# Designing a minibinder against a DUF1885 family protein

The target was a DUF1885 family protein from Thermoactinomycetaceae.

Target sequence: MGKSAYIQLVEHSVQKTLSLEDVKKELHRYIQMAEGTGKQLGWEYAKAAFPYTMETKTTHGSPWILLKGKKTEGYKYLCIGVNTGSITKENSFPHIQVTIPDGATHGDHAKANEFCRHLAKAFQAKLYLFNRRIMYFYPRKI

Starting binder sequence: SIDYSKFTYEEFKREASAQLFWLENFSDYPEDREIVRSKSKKTLKAIKQAFKTGKLTEEQFKELESIMEKVYNYLNQ

The predicted pose of the binder on its target:
């Protein structure tokens, strides 16, 4: 089995529908942001920040992203998918699921958290983290 | 907890760069800034100790200090 975190779209999110291509686009933007830091610092930091290749896989007709790393560099793999409907019964907006498979490295765990925060911020979504902590990336009335 | 006392130059470089990247792009919550502030203090202390014990060249030390200076400047703005 693995551990999962969820990026749940809500009413305040930047969009109410979600495709795997939307997620891929935001992962590429993460890489571009890291390239910016690398340029500032004069080295190839983006390769350290995003130590994976992206592959699109299909399981039972549902596409998902496999992030493949180099185990010798401390990164093995992560899985990212899009699910219809809410992880709660309170709405029907889709969510992103980020899964750390069994056998993943400590590096994979650290990157999964970073990618979850990036995605949640990008979509202005509700983030259910691997440790059950909840973070909100949208304005809320108190 | 990360044990910075055994980091190599390349590990220090990645860590310092990641702290700056994080602050520039993901510091929306005050507790996240404080996590980086805590890490930055430990990282800089370990960099200085590594230099004192001959594990870093002067050029490597100056480079790492420059990155850590950017981190601290961001934390203090």
């Amino acid at each position: 089995m693995g551990k999962s975190a969820y990026i749940q779209l809500v009413e305040h999110s930047v969009q109410k529908t979600l495709s795997l291509e939307d997620v891929k686009k935001e992962l590429h933007r993460y890489i571009q942001m890291a390239e910016g830091t690398g340029k500032q610092l004069g080295w190839e930091y983006a390769k350290a920040a995003f130590p994976y290749t992206m592959e699109t896989k299909t399981t039972h007709g549902s596409p998902w992203i496999l992030l493949k790393g180099k185990k010798t560099e401390g990164y093995k793999y992560l899985c990212i998918g899009v699910n219809t409907g809410s992880i709660t019964k309170e709405n029907s907006f889709p969510h992103i699921q980020v899964t750390i498979p069994d056998g993943a490295t400590h590096g994979d765990h650290a990157k999964a958290n970073e990618f979850c925060r990036h995605l949640a911020k990008a979509f202005q979504a509700k983030l259910y983290l691997f440790n059950r902590r909840i973070m909100y990336f949208y304005p809320r009335k108190i | 907890s990360i044990d910075y006392s055994k980091f190599t130059y390349e590990e220090f470089k990645r860590e310092a760069s990641a702290q700056l990247f994080w602050l520039e792009n993901f510091s929306d919550y005050p507790e996240d800034r404080e996590i980086v502030r805590s890490k930055s203090k430990k990282t800089l202390k370990a960099i200085k100790q590594a230099f004192k014990t001959g594990k870093l060249t002067e050029e490597q030390f100056k480079e790492l200090e420059s990155i850590m200076e950017k981190v601290y400047n961001y934390l203090n703005q």

Every structure and every verdict on binding below came from prediction, and none was measured.

## Along the binder's first helix

The first variant put tyrosine in place of both Ser17 and Glu24, and was predicted to diminish binding. Ser17 had hydrogen-bonded to the target's Trp43, and Glu24 to its Thr37 and Gln40. The tyrosines still touched these residues and also reached the target's Leu41, but made none of those bonds. Trading hydrogen bonds for bulk may have been the cost, though neither mutation could be blamed alone. The starting design remained the incumbent, the best so far.

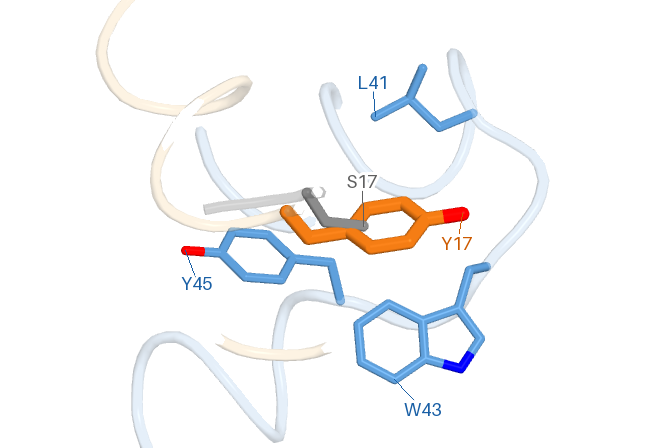
Tyrosine in place of Ser17 near Leu41, Trp43 and Tyr45, with the old side chain gray, the new one orange and target residues blue. Throughout, dashed lines are the polar contacts of just the one model drawn; a bond that most other predictions lack is treated as absent in the text.

With leucine in place of Trp22, predicted affinity fell. The tryptophan had lain against the target's Glu114 and Arg117, whereas leucine only grazed its Lys121. A broad ring can cover the long stems of charged side chains, and leucine was probably too small to do so.

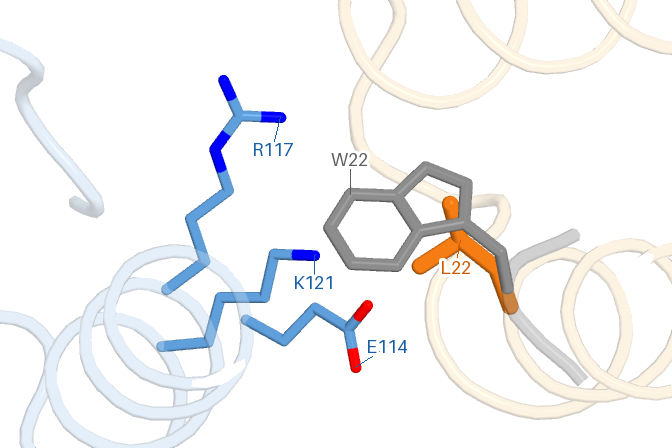
Leucine in place of Trp22, with the target's Glu114, Arg117 and Lys121.

Leucine in place of Ala18 was expected to make a much weaker binder. Alanine had rested against the target's Tyr45, but the variant could not be placed reliably on the target, leaving no contacts to explain the loss.

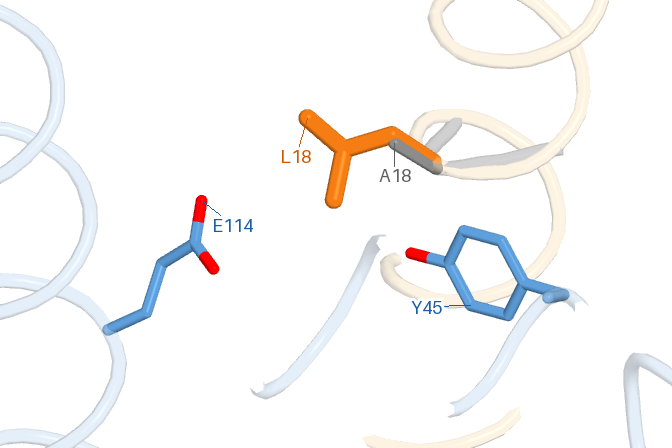
Leucine in place of Ala18, overlaid on the earlier pose beside the target's Tyr45 and Glu114.

Valine in place of Ala18, together with leucine in place of Glu24, was predicted to diminish binding. Valine kept the contact with the target's Tyr45. Leucine touched the target's Thr37 but could not hydrogen-bond to it or to Gln40, and the binder's Glu31 lost its salt bridge to the target's Arg133. The missing polar contacts were a plausible cause, although valine may have contributed.

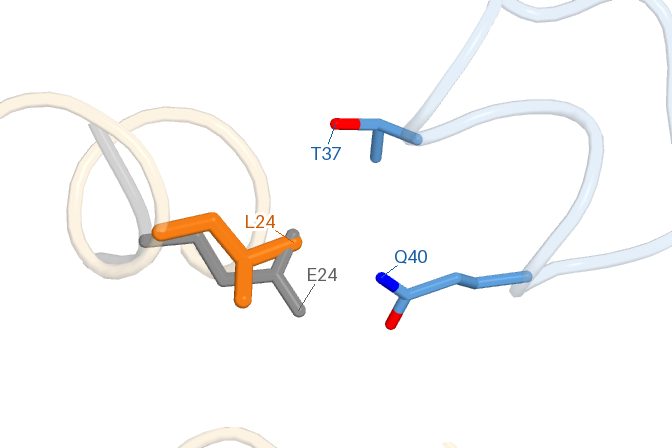
Leucine in place of Glu24, with the target's Thr37 and Gln40.

Predicted affinity fell sharply with serine in place of Ala18 and isoleucine in place of Phe21. The phenylalanine had sat among the target's Tyr30, Met33, Ala34, Thr37 and Tyr45, and the variant had no dependable binding mode. Losing so well-surrounded a ring seemed the likelier cause, but this pair could not establish that.

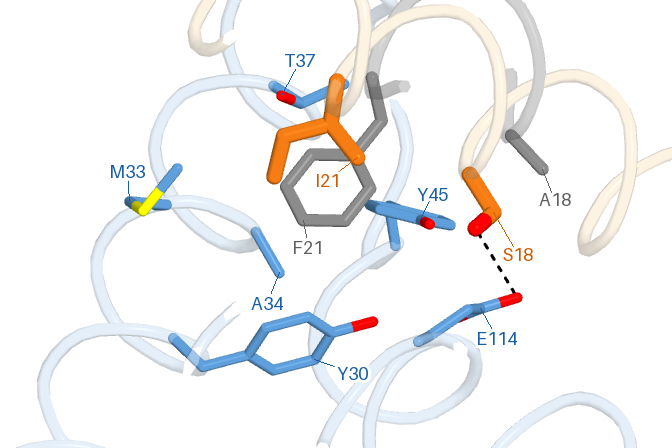
Isoleucine in place of Phe21 and serine in place of Ala18, near the target's Tyr30, Met33, Thr37 and Tyr45.

A variant with glutamine in place of Phe21 and aspartate in place of Glu31 was expected to be a far weaker binder. Its position on the target was uncertain. Glutamine would bring a polar amide into a largely hydrophobic site, and aspartate would shorten the side chain that had paired with the target's Arg133. Either could have mattered.

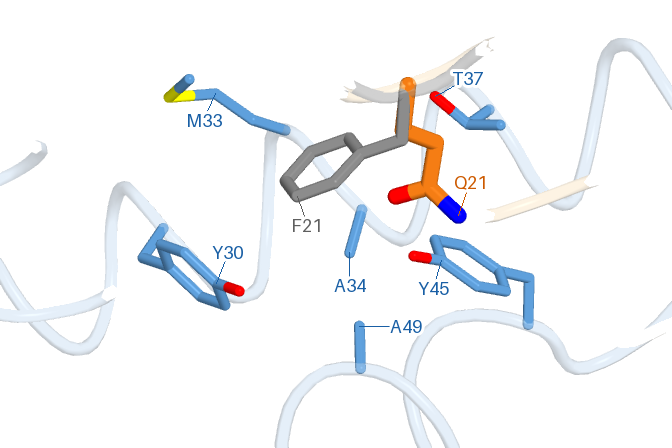
Glutamine in place of Phe21, overlaid on the earlier pose among the target's Tyr30, Met33, Ala34, Thr37 and Tyr45.

## Around the target's Tyr45 and Thr37

Lysine in place of Ala18 was predicted to boost binding. It preserved the contact with the target's Tyr45 and added a salt bridge to its Glu114. Lysine's flexible hydrocarbon stem can lie along a ring while its charged tip reaches an acid, a combination leucine could not offer. This variant became the incumbent.

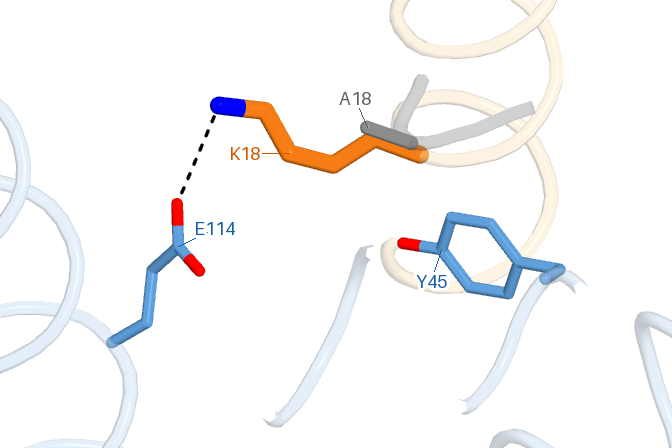
Lysine in place of Ala18, with the target's Tyr45 and Glu114.

When glutamate was put in place of Arg14, predicted affinity fell steeply, and no trustworthy complex emerged. In the incumbent, the arginine had touched the target's Ala48 without forming a salt bridge. Its length or positive charge may have mattered, but that modest contact did not explain so large a loss.

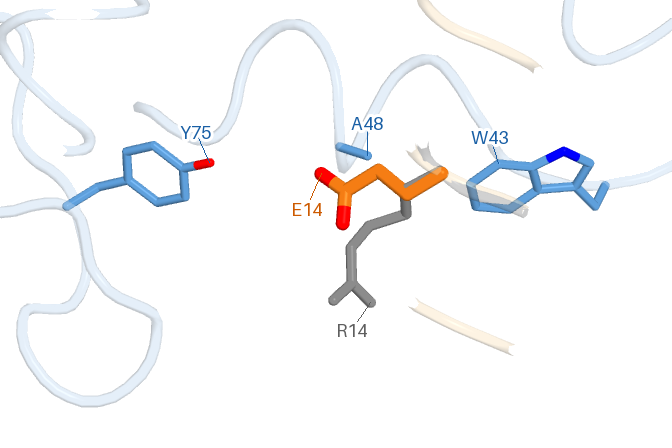
Glutamate in place of Arg14, overlaid on the earlier pose near the target's Trp43, Ala48 and Tyr75.

Predicted affinity rose with glutamine in place of Glu24. The hydrogen bonds to the target's Thr37 and Gln40 persisted, so the contacts alone did not account for the gain. Perhaps a neutral amide served these uncharged partners at a lower cost of shedding water. The new incumbent carried Lys18 and Gln24.

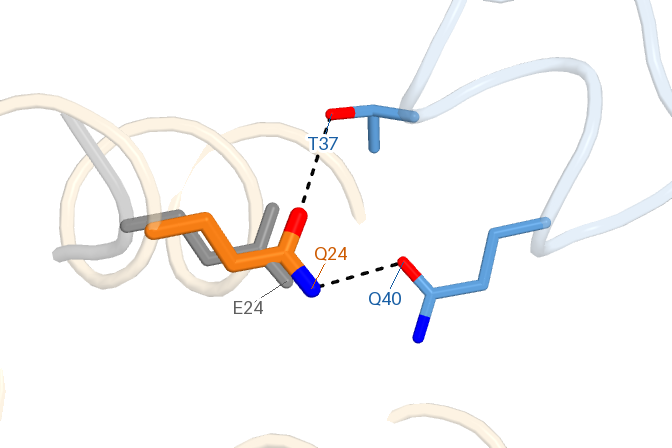
Glutamine in place of Glu24, with the target's Thr37 and Gln40.

Isoleucine in place of Phe21, this time alone, was predicted to diminish binding greatly. No convincing pose replaced the one in which the ring had nestled between the target's Tyr30, Met33 and Tyr45. Hydrophobicity was apparently not enough, since a branched side chain cannot reproduce the shape of a flat ring.

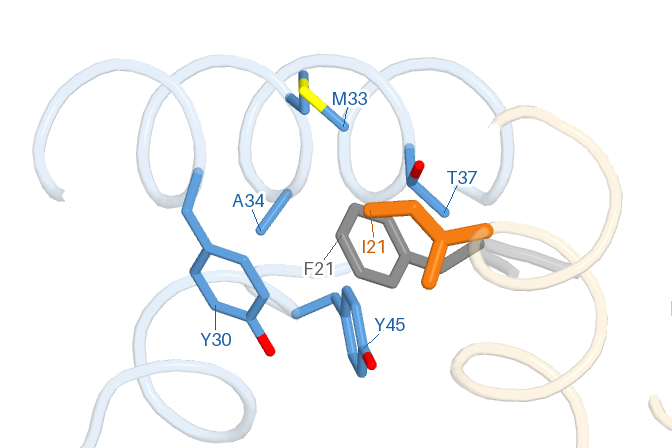
Isoleucine in place of Phe21, with the target's Tyr30, Met33, Ala34, Thr37 and Tyr45.

Histidine in place of Lys18 left predicted affinity about unchanged. It stayed against the target's Tyr45 and hydrogen-bonded to both that residue and Glu114, where lysine had made a salt bridge. A polar group able to engage Glu114 therefore seemed to matter more than a full charge. The incumbent kept Lys18.

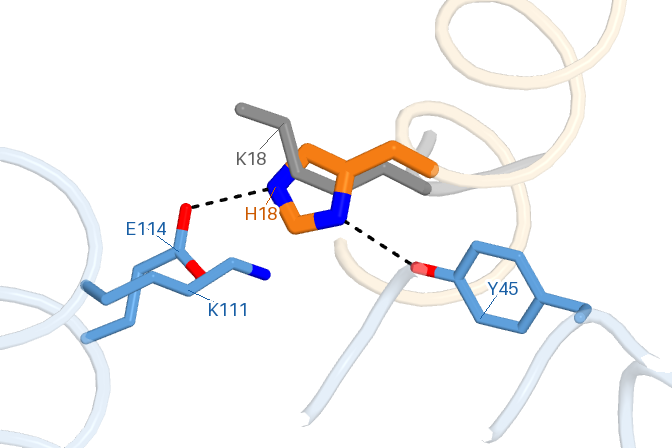
Histidine in place of Lys18, with the target's Tyr45, Lys111 and Glu114.

Isoleucine in place of Ser17, combined with leucine in place of Asn25, was expected to give a much weaker binder. The model could not settle on a bound arrangement. Serine had hydrogen-bonded to the target's Trp43, and asparagine had touched its Met33. Both sites exchanged a small polar group for a hydrophobic one, and the effects could not be separated.

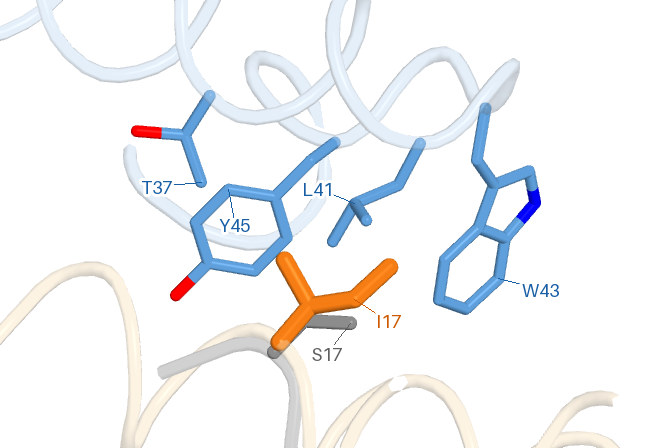
Isoleucine in place of Ser17, with the target's Thr37, Leu41, Trp43 and Tyr45.

## The binder's second helix and the Leu41 side of the target

With glutamate in place of Asp32 and aspartate in place of Ile35, predicted affinity rose. Glu32 retained the salt bridge to the target's Arg117, and Asp35 formed another from a position that had made no lasting contact. The binder's Trp22 also gained contact with the target's Tyr30. Arginine can engage more than one carboxylate, which may explain the benefit, though neither mutation was tested alone. Both joined Lys18 and Gln24 in the incumbent.

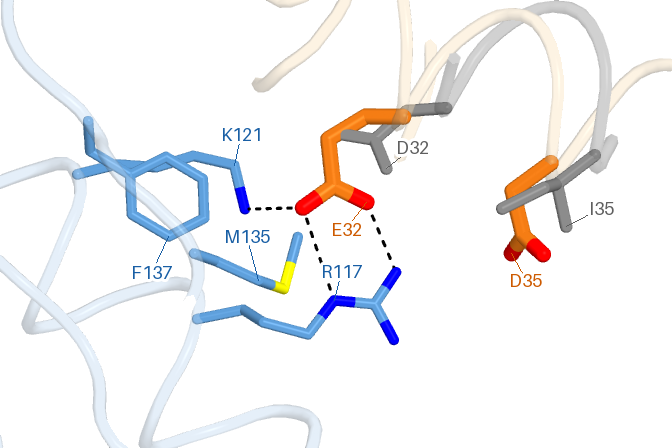
Glutamate in place of Asp32 and aspartate in place of Ile35, near the target's Arg117, Lys121, Met135 and Phe137.

Lysine in place of Ser17 was predicted to diminish binding severely, and the variant found no reliable seat on the target. Serine had fitted against the target's Trp43 and Tyr45 while hydrogen-bonding to the former. A long, charged side chain probably suited this close approach poorly, and here no second mutation clouded the result.

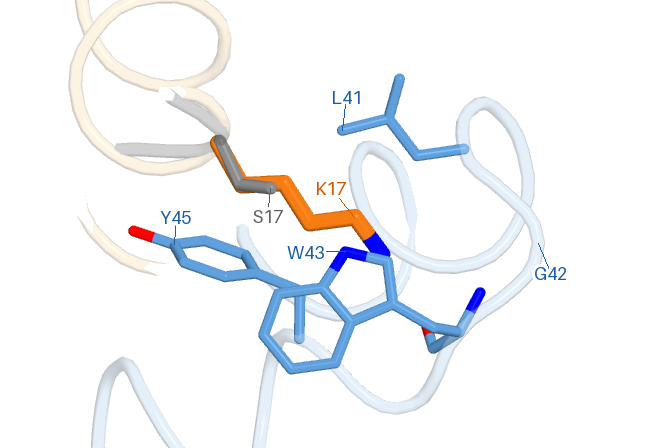
Lysine in place of Ser17, overlaid on the earlier pose near the target's Leu41, Gly42, Trp43 and Tyr45.

Threonine in place of Lys70, on the binder's third helix, made little difference to predicted affinity. Lysine had leaned on the target's Leu41, while threonine merely brushed its Gln40, and the binder's Leu20 picked up a contact with the target's Thr37. The position appeared peripheral, and the incumbent stood.

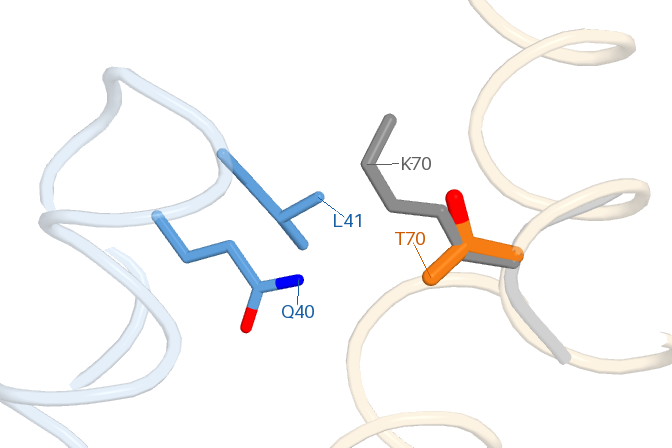
Threonine in place of Lys70, with the target's Gln40 and Leu41.

Predicted affinity fell a long way with leucine in place of Ser17 and lysine in place of Trp22. No credible complex was obtained. The pair removed both the hydroxyl beside the target's Trp43 and the ring that had covered its Tyr30, Glu114 and Arg117. Each position had already proved sensitive on its own, so both mutations may have contributed.

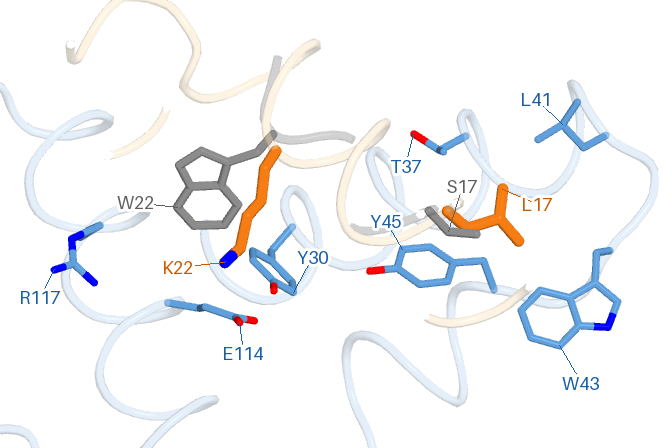
Leucine in place of Ser17 and lysine in place of Trp22, with the target's Tyr30, Trp43, Tyr45, Glu114 and Arg117.

## The target's Arg117 and the patch around Tyr30

Tyrosine in place of Glu32 was expected to produce a weaker binder. The ring lay against the target's Arg117 and Met135, but the salt bridge from this position disappeared, as did the contact between the binder's Trp22 and the target's Tyr30. Added surface seemed a poor substitute for a complementary charge.

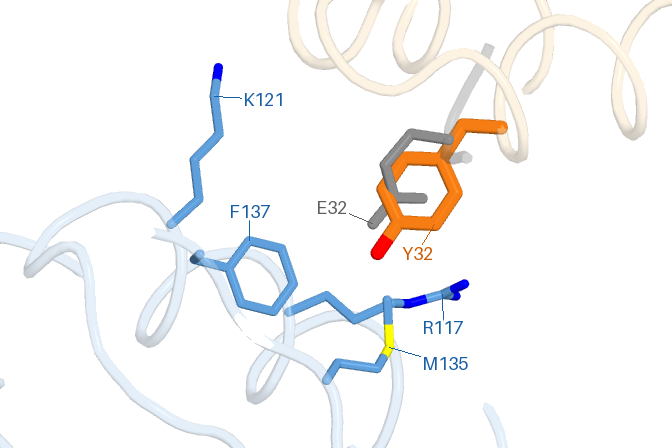
Tyrosine in place of Glu32, with the target's Arg117, Lys121, Met135 and Phe137.

Proline in place of Glu32 was predicted to diminish binding. It made no persistent contact with the target, and although the binder's Glu31 now paired with the target's Arg117, that did not compensate. The binder's Trp22 also left the target's Tyr30, and its Gln24 lost the hydrogen bond to the target's Thr37. Besides lacking a charge, proline may have disturbed the helix.

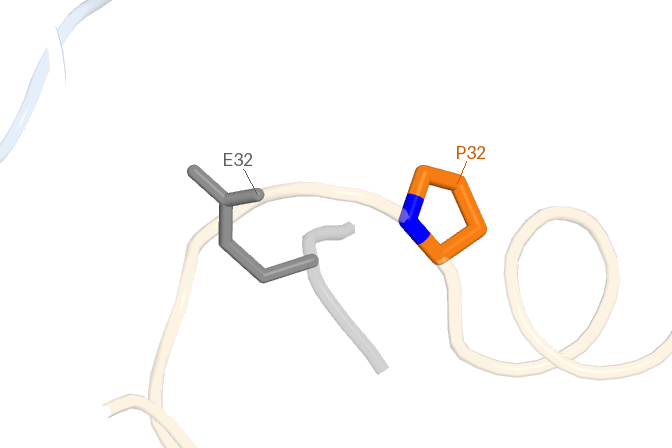
Proline in place of Glu32, with the previous binder overlaid on the new pose and no target residue near enough to draw.

With alanine in place of Phe21, predicted affinity fell. Of the ring's partners on the target, only Thr37 remained in contact, and the binder's Trp22 and Phe26 lost touch with the target's Tyr30 and Met33, respectively. The loss was milder than with isoleucine, suggesting that an underfilled site was easier to tolerate than an ill-fitting side chain.

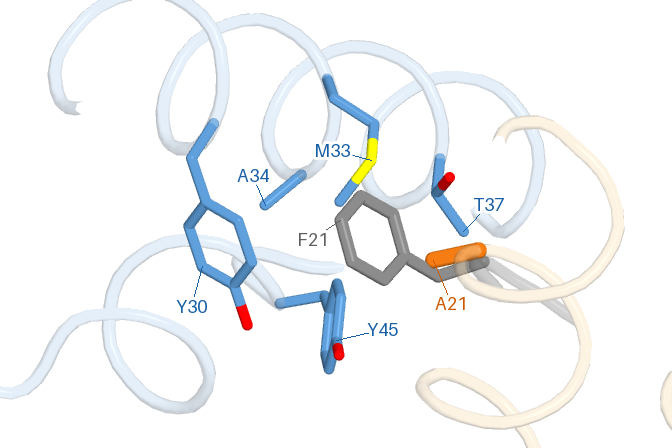
Alanine in place of Phe21, with the target's Tyr30, Met33, Ala34, Thr37 and Tyr45.

## The interface as a whole

The best design carried lysine in place of Ala18, glutamine in place of Glu24, glutamate in place of Asp32 and aspartate in place of Ile35. It was expected to be a far stronger binder than the starting design, and its interface was modelled with confidence.

Final binder sequence: SIDYSKFTYEEFKREASKQLFWLQNFSDYPEEREDVRSKSKKTLKAIKQAFKTGKLTEEQFKELESIMEKVYNYLNQ

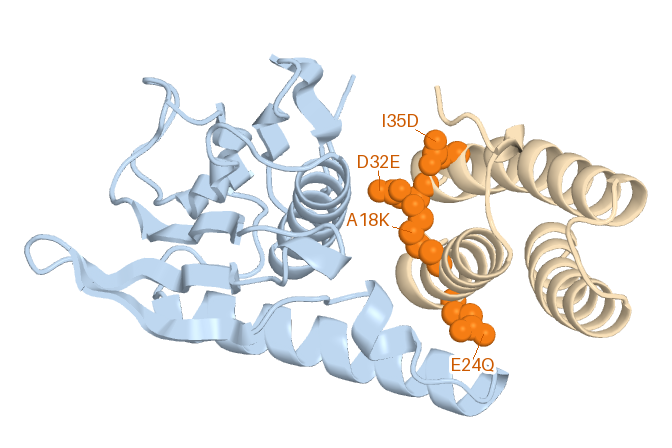
The final complex, with the target pale blue, the binder pale orange and side chains that differ from the start as orange spheres.

The predictions favored an aromatic center on the binder's first helix: phenylalanine at 21 among the target's Tyr30, Met33, Ala34, Thr37 and Tyr45, and tryptophan at 22 across its Tyr30, Glu114 and Arg117. Nearby, they favored a small serine at binder position 17 to hydrogen-bond with the target's Trp43, and arginine over glutamate at 14.

Around that center, predicted gains came from matching polar partners. The target's Glu114 was best served by lysine or histidine at binder position 18, its Thr37 and Gln40 by glutamine at 24, and its Arg117 by acidic residues at 32 and 35. Binder position 70 appeared tolerant.

The predictions argued against replacing either central ring, enlarging Ser17, putting leucine at 18, reversing the charge at 14 or removing the acid at 32. No variant that traded a hydrogen bond or salt bridge for hydrophobic bulk was predicted to bind this target more strongly.